Fitting a nanobody to an excisionase-family protein from Deinococcus

The site on this target, a putative DNA binding domain protein of the excisionase family from Deinococcus, posed a mixed chemical problem. Its helices offered greasy side chains, while the neighbouring loops presented charges and backbone groups that need polar partners once buried. A binder had to cover the first without stranding the second.

The target sequence was MTNHMTPLDTKDLTPMTDRTTLVPQVYTPKEAETLLRLSKNTVNALLNSGQLRAVRYGRKWLIPHAAIAEFLQAETQ

The starting nanobody was QVQLVETGGGLVQAGGSLRLSCAASGSISSLNAVGWFRQAPGKEREFVATIIVEFGVAYYADSVKGRFTISRDNGKNMVYLQMHSLKPEDTAIYYCAAIEVNKDSTNLRYKYWGQGTQVTVSS

Modelled complex:
């Protein structure tokens, strides 16, 4: 399964541009563990409590890209 | 512990540009995300942009999309906010803030904060 963007012409030398164009629309719990650097148990707790917004699809969780954005917008002191 | 220091604030005319820098006092690889918040006089502090340090994935408030760009340079322990097409309503104290890596925390929040840098956009 490949959903990569067409490369920019001849000047695509920035790693950030490539990574930005490959951002998934949804995340699995395992991908969220990697992205947020959280343990499996912590991601499961966030999903079950609803603190990380996701939808249940069969036996799987699907975490929208926007839910990651919402989760990271909160501030604390 | 991580200390964050903002630089690059100042006075600029509307339509102008500024680049803010946030220097971290250690490897930013220990940080999950580094972002920017701002607070205008008499208003609550609001989110501006954040970047997940490991992957360079960026998120923006709607009010700044298309005008501001967040980036990082992990080798220099720097995060940047490039601001273009500045408006008087962008006038605020801008704070750099960071989320620490903590694999067991269900409360990933911005734990470290800089002292802020003033951005003033005149008409």
């Amino acid at each position: 399964m490949t959903n990569h963007m067409t490369p920019l012409d001849t000047k695509d030398l920035t790693p950030m541009t490539d990574r930005t164009t490959l951002v998934p629309q949804v995340y699995t719990p395992k991908e969220a563990e990697t992205l947020l650097r959280l343990s499996k148990n912590t991601v499961n707790a966030l999903l079950n409590s609803g603190q990380l917004r996701a939808v249940r699809y069969g036996r799987k969780w699907l975490i929208p890209h926007a839910a990651i954005a919402e989760f990271l917008q909160a501030e604390t002191q | 512990q991580v200390q964050l220091v903002e630089t690059g604030g100042g006075l600029v005319q509307a339509g102008g540009s500024l680049r803010l820098s946030c220097a971290a006092s250690g490897s930013i690889s220990s940080l999950n995300a580094v972002g920017w918040f701002r607070q205008a006089p008499g208003k609550e502090r609001e989110f501006v942009a954040t970047i997940i340090v490991e992957f360079g994935v960026a998120y923006y408030a709607d009010s700044v999309k298309g005008r501001f760009t967040i980036s990082r340079d992990n080798g220099k322990n720097m995060v940047y906010l490039q601001m273009h097409s500045l408006k008087p309503e962008d006038t605020a104290i801008y704070y750099c803030a960071a989320i620490e890596v903590n694999k067991d925390s269900t409360n990933l929040r911005y734990k470290y904060w800089g002292q802020g840098t003033q951005v003033t956009v005149s008409s």

Residues are numbered sequentially along each chain, not by an antibody scheme. Every structure and effect described here was predicted by computer, and none was checked at the bench. Each candidate added mutations to the working design, the best nanobody so far.

The first candidate was N102E+R109K, in CDR3. N102 had only grazed target R37 and L38, and R109 had rested on target T76. Carrying both, the binder was about unchanged in predicted binding. E102 stayed peripheral, and K109 touched target T76 and Q77, so the pair seemed to preserve the existing chemistry. Neither was kept.

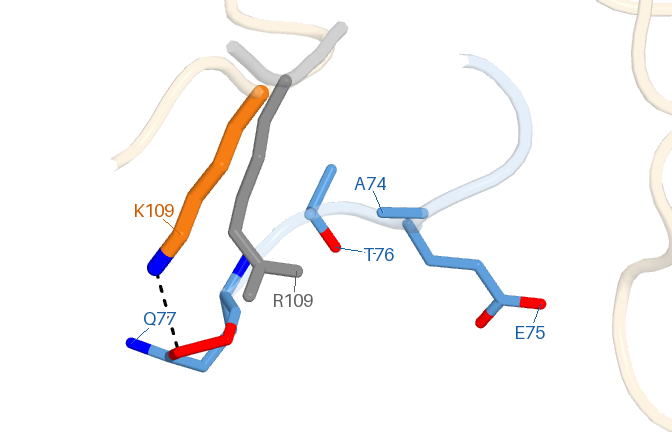
R109K near target E75, T76 and Q77, with the old side chain gray, the new one orange and target residues blue. Here and below, any dashes link polar atoms that lie close in one sampled model; the description keeps to bonds found in a majority of the models.

Next came N32F+L108W. N32, in CDR1, had hydrogen-bonded to the backbone of target L36, and L108, in CDR3, had met target L38 and F71. The pair probably made little difference to predicted binding and was set aside. F32 covered target L36, R37 and L72, and W108 met F71 and L72. Added nonpolar contact may have been offset by hydrogen bonds lost from binder positions 29 and 32.

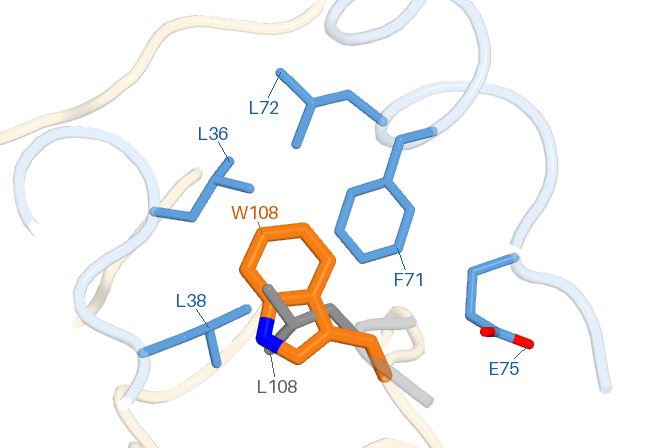
L108W beside target L38, F71 and L72.

Y110R replaced a CDR3 tyrosine that had hydrogen-bonded to the backbone of target L72 and lain against A74 and E75. Given this mutation, predicted binding dropped, and no reliable pose emerged. Although arginine might have paired with target E75, it apparently could not replace a rigid ring holding a hydroxyl in place.

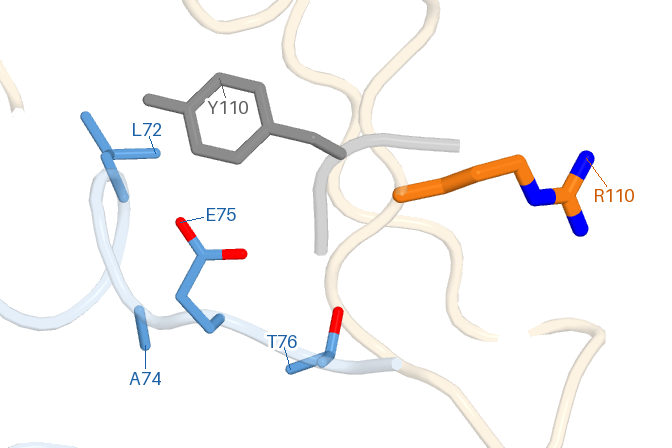
Y110R near target L72, A74 and E75.

In Y59V+K103R, the CDR2 tyrosine had spanned target H65, I68, A69 and L72. The CDR3 lysine had touched target L38 and used its backbone to hydrogen-bond with S39 and T42. With the working design as the baseline, the pair raised predicted affinity and was carried forward. The pose shifted: V59 met only target A69 and L72, R103 kept the backbone bonds, and binder T50 and V57 reached target L72 and L35. A smaller residue at 59 may have let CDR2 settle differently, but neither mutation could be credited alone.

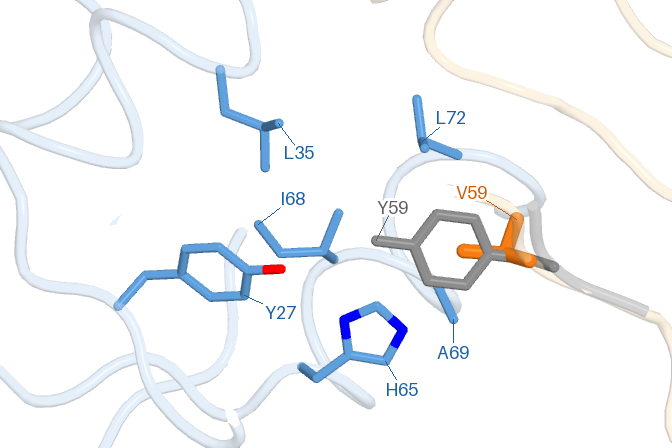
Y59V beside target H65, I68, A69 and L72.

F55I changed a CDR2 ring that had covered target T34 and L35. With it introduced, computed affinity fell. I55 reached only L35, and the binder shifted, losing the hydrogen bond from T106 to target Q51. This patch seemed to need a broad face more than mere greasiness.

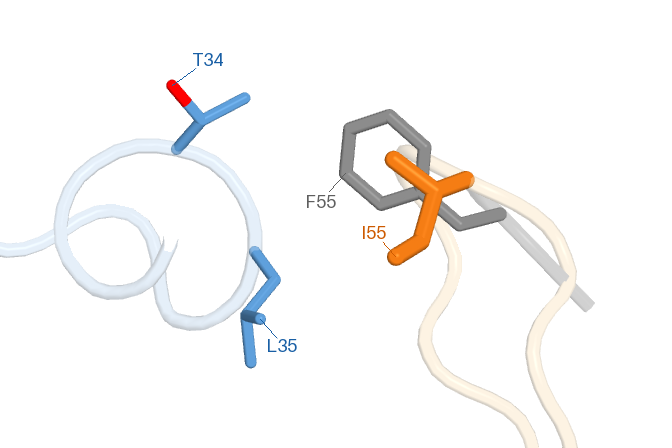
F55I beside target T34 and L35.

T50E+L108E altered two residues that touched target L72, with L108 also meeting F71. This candidate was predicted to bind far more loosely, and it could not be placed with confidence. Burying carboxylates against nonpolar side chains is costly, a likely explanation, though the two mutations could not be separated.

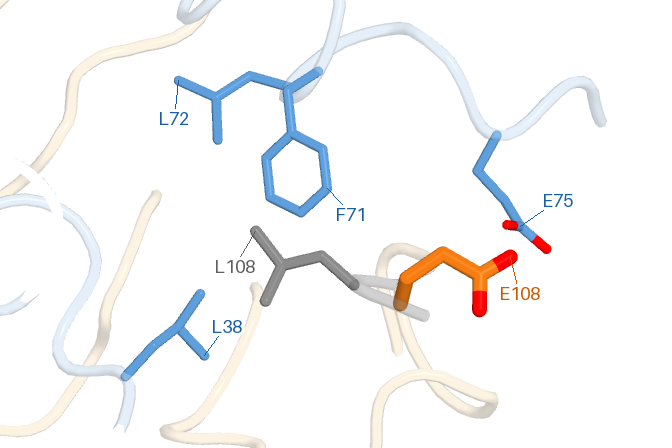
L108E, with the variant laid onto the earlier pose, near target L38, F71 and L72.

V101Q+T106Y followed in CDR3. V101 had leaned on target R37, while T106 had touched target L46 and made a backbone hydrogen bond to Q51. Carrying these mutations, the binder was severely impaired in predicted binding, with no trustworthy pose. Both replacements were larger, so either might have crowded the loop.

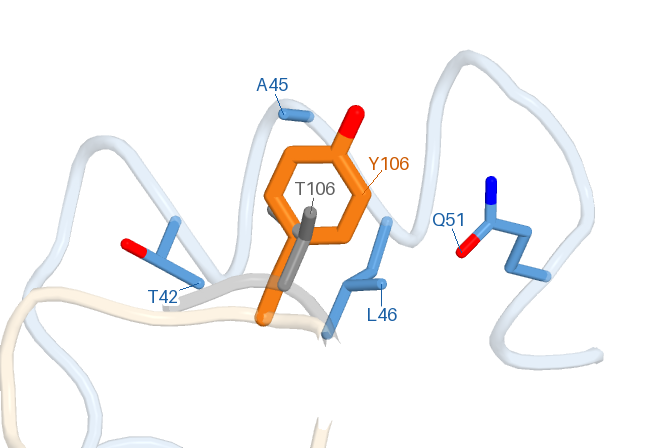
T106Y near target T42, A45, L46 and Q51.

L108V shortened the leucine lying against target F71 and L72. It probably improved binding, according to the prediction, and joined the working design. In a shifted pose, V108 met target L38 and F71 and formed a backbone-to-backbone hydrogen bond with Q77. Binder F37 and R109 regained target E75 and T76. The compact side chain may have let the target's tail lie closer.

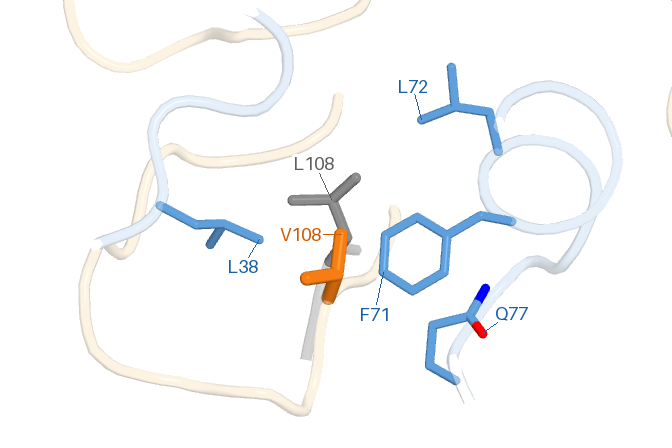
L108V among target L38, F71, L72 and Q77.

V108I then added one carbon to that valine, which sat against target L38 and F71. Modelled binding dropped, so valine stayed. I108 kept F71 and the bond to target Q77 but lost L38 as the pose moved. Exact shape seemed to matter here, since both leucine and isoleucine fared worse than valine.

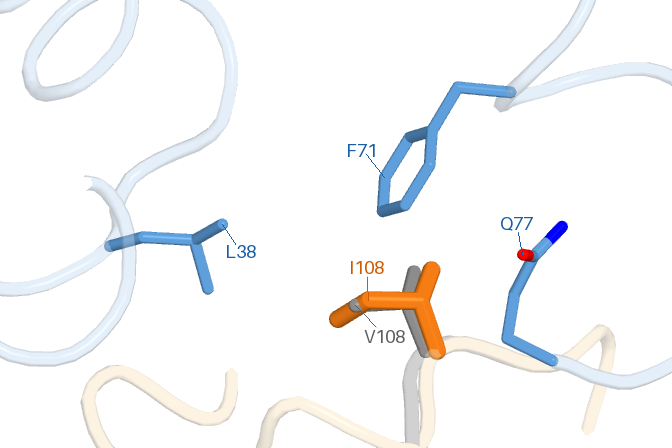
V108I near target L38, F71 and Q77.

N32G removed a side chain that by then rested against target L36 and R37. Relative to the working design, it lowered predicted affinity sharply and left the pose uncertain. Glycine offers no side chain for contact and loosens the backbone, and either effect could have unsettled CDR1.

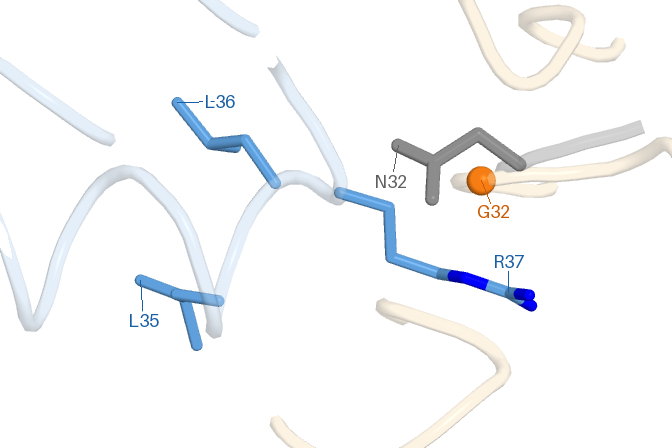
N32G near target L35, L36 and R37.

R109N shortened the arginine lying on target T76. With this mutation introduced, predicted affinity fell. N109 found no steady partner, and neighbouring V108 lost target L38 and its bond to Q77. Since lysine had been tolerated in a pair, length or positive charge probably helped here.

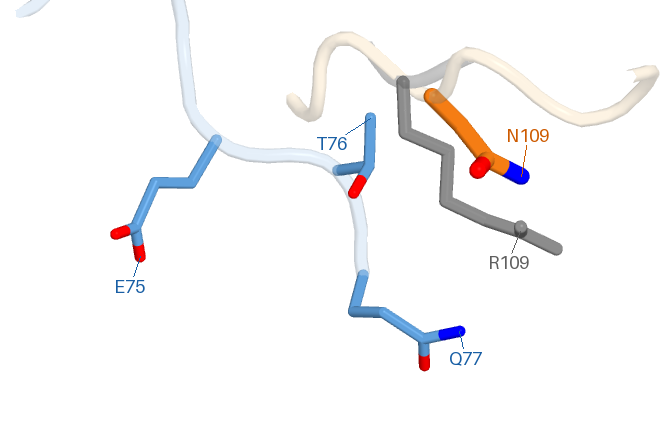
R109N near target E75, T76 and Q77.

T106P replaced the threonine touching target L46. The resulting binder was expected to hold the target more loosely. P106 still met L46, but binder F37, V59 and V108 lost their contacts with target E75, Q73 and L38, respectively. Proline restricts the backbone and lacks an amide hydrogen, so it may have disturbed the loop's seating.

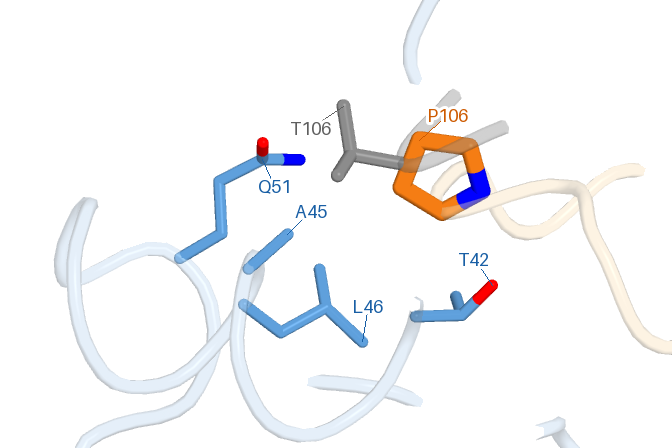
T106P near target T42, A45, L46 and Q51.

V59I enlarged the valine then touching target A69 and Q73. Carrying it, the binder was essentially unchanged in computed binding, and valine was retained. I59 traded Q73 for target L72, while binder T50 lost L72, suggesting that contact had been redistributed rather than added.

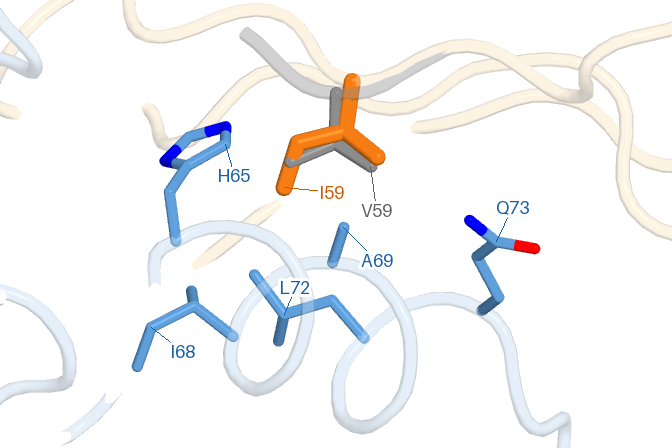
V59I beside target A69, L72 and Q73.

N32L swapped the amide next to target L36 and R37 for a hydrocarbon of similar size. The prediction was that it probably improved binding, and it was adopted. L32 touched only L36, and binder V108 lost target L38 and its bond to Q77, so the contacts alone did not explain the gain. Leucine may simply have been cheaper than asparagine to bury against another leucine.

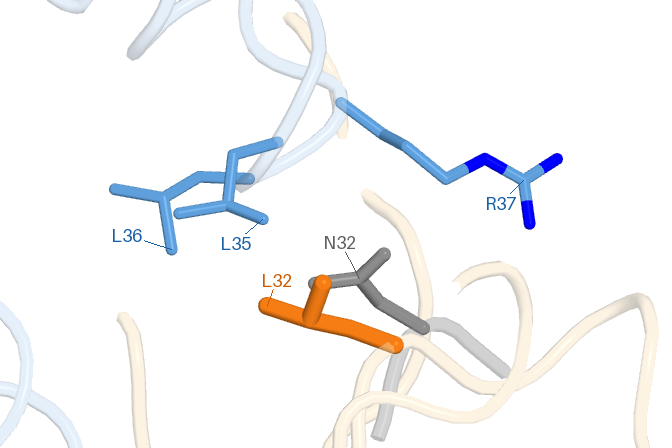
N32L beside target L35, L36 and R37.

L32W+T50W placed tryptophans where L32 had met target L36 and T50 had merely brushed target L72. Given both, predicted binding dropped steeply, and no dependable pose was found. Overcrowding was plausible, but phenylalanine had been tolerated at 32 in another pair, so the fault could have lain with either tryptophan or both.

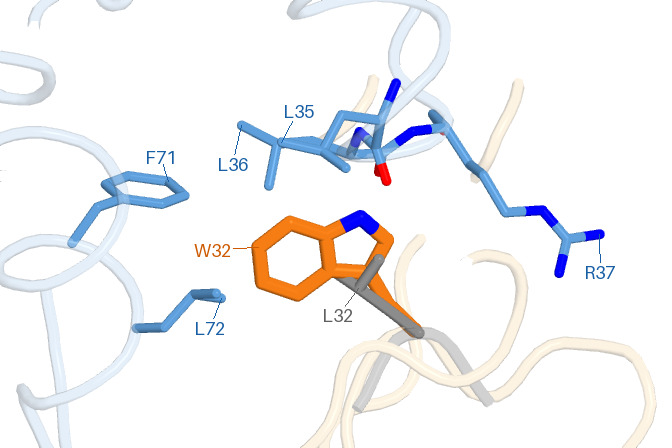
L32W, with the variant laid onto the earlier pose, near target L36, R37 and L72.

R103W changed the residue whose backbone hydrogen-bonded to target S39 and T42. Against the working design, it greatly lowered computed affinity. W103 lay on target L46 and F71 in a shifted pose, without those bonds. Binder D104, T106 and V108 also lost target S39, L46 and F71, respectively. The ring apparently took over its neighbours' greasy patch and pulled the loop off its polar anchor.

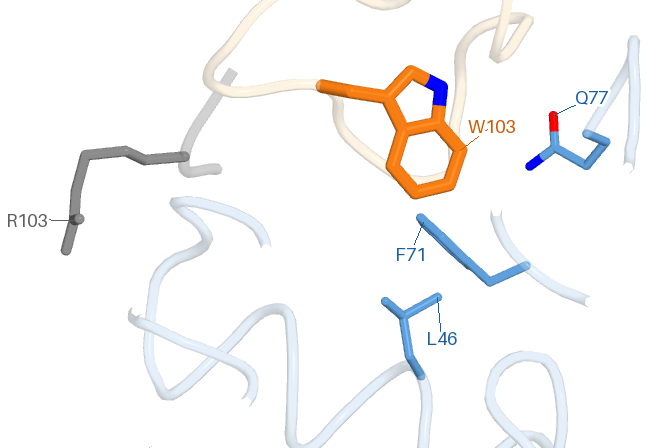
R103W, with the old binder laid onto the new pose, near target L46, F71 and Q77.

The best design overall carried N32L+Y59V+K103R+L108V. It was predicted to bind far better than the starting nanobody, with a confidently modelled interface.

Its sequence was QVQLVETGGGLVQAGGSLRLSCAASGSISSLLAVGWFRQAPGKEREFVATIIVEFGVAVYADSVKGRFTISRDNGKNMVYLQMHSLKPEDTAIYYCAAIEVNRDSTNVRYKYWGQGTQVTVSS

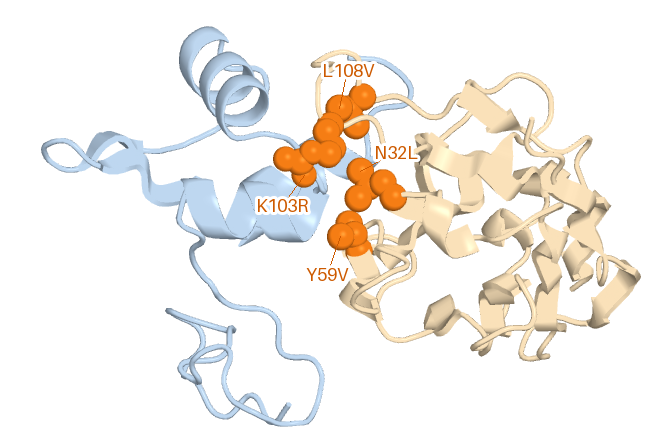
The final complex, with the target pale blue, the binder pale orange and side chains that differ from the start as orange spheres.

The predictions favored nonpolar side chains of well-matched size on this target's helices: leucine at binder position 32 against target L36, phenylalanine at 55 over T34 and L35, valine or isoleucine at 59 beside A69, and valine at 108 against F71. Binder I52, never varied, covered target L35 and L72.

Around that core, they favored keeping the polar anchors. Binder 103, as arginine or lysine, bonded through its backbone to target S39 and T42, helped by D104 at S39. T106 met target L46 and Q51, Y110 bonded to the backbone of target L72, and 109 did best when long and basic. Binder R45 and E54 formed salt bridges with target E75 and R37, though neither was varied.

The predictions disfavored glycine at 32, isoleucine at 55 or 108, tryptophan at 103, proline at 106, asparagine at 109 and arginine at 110. Paired acids facing target F71 and L72, and paired enlargements at 32 and 50 or at 101 and 106, fared especially poorly. Overall, they favored a close fit that preserved the backbone hydrogen bonds around target S39 over added bulk.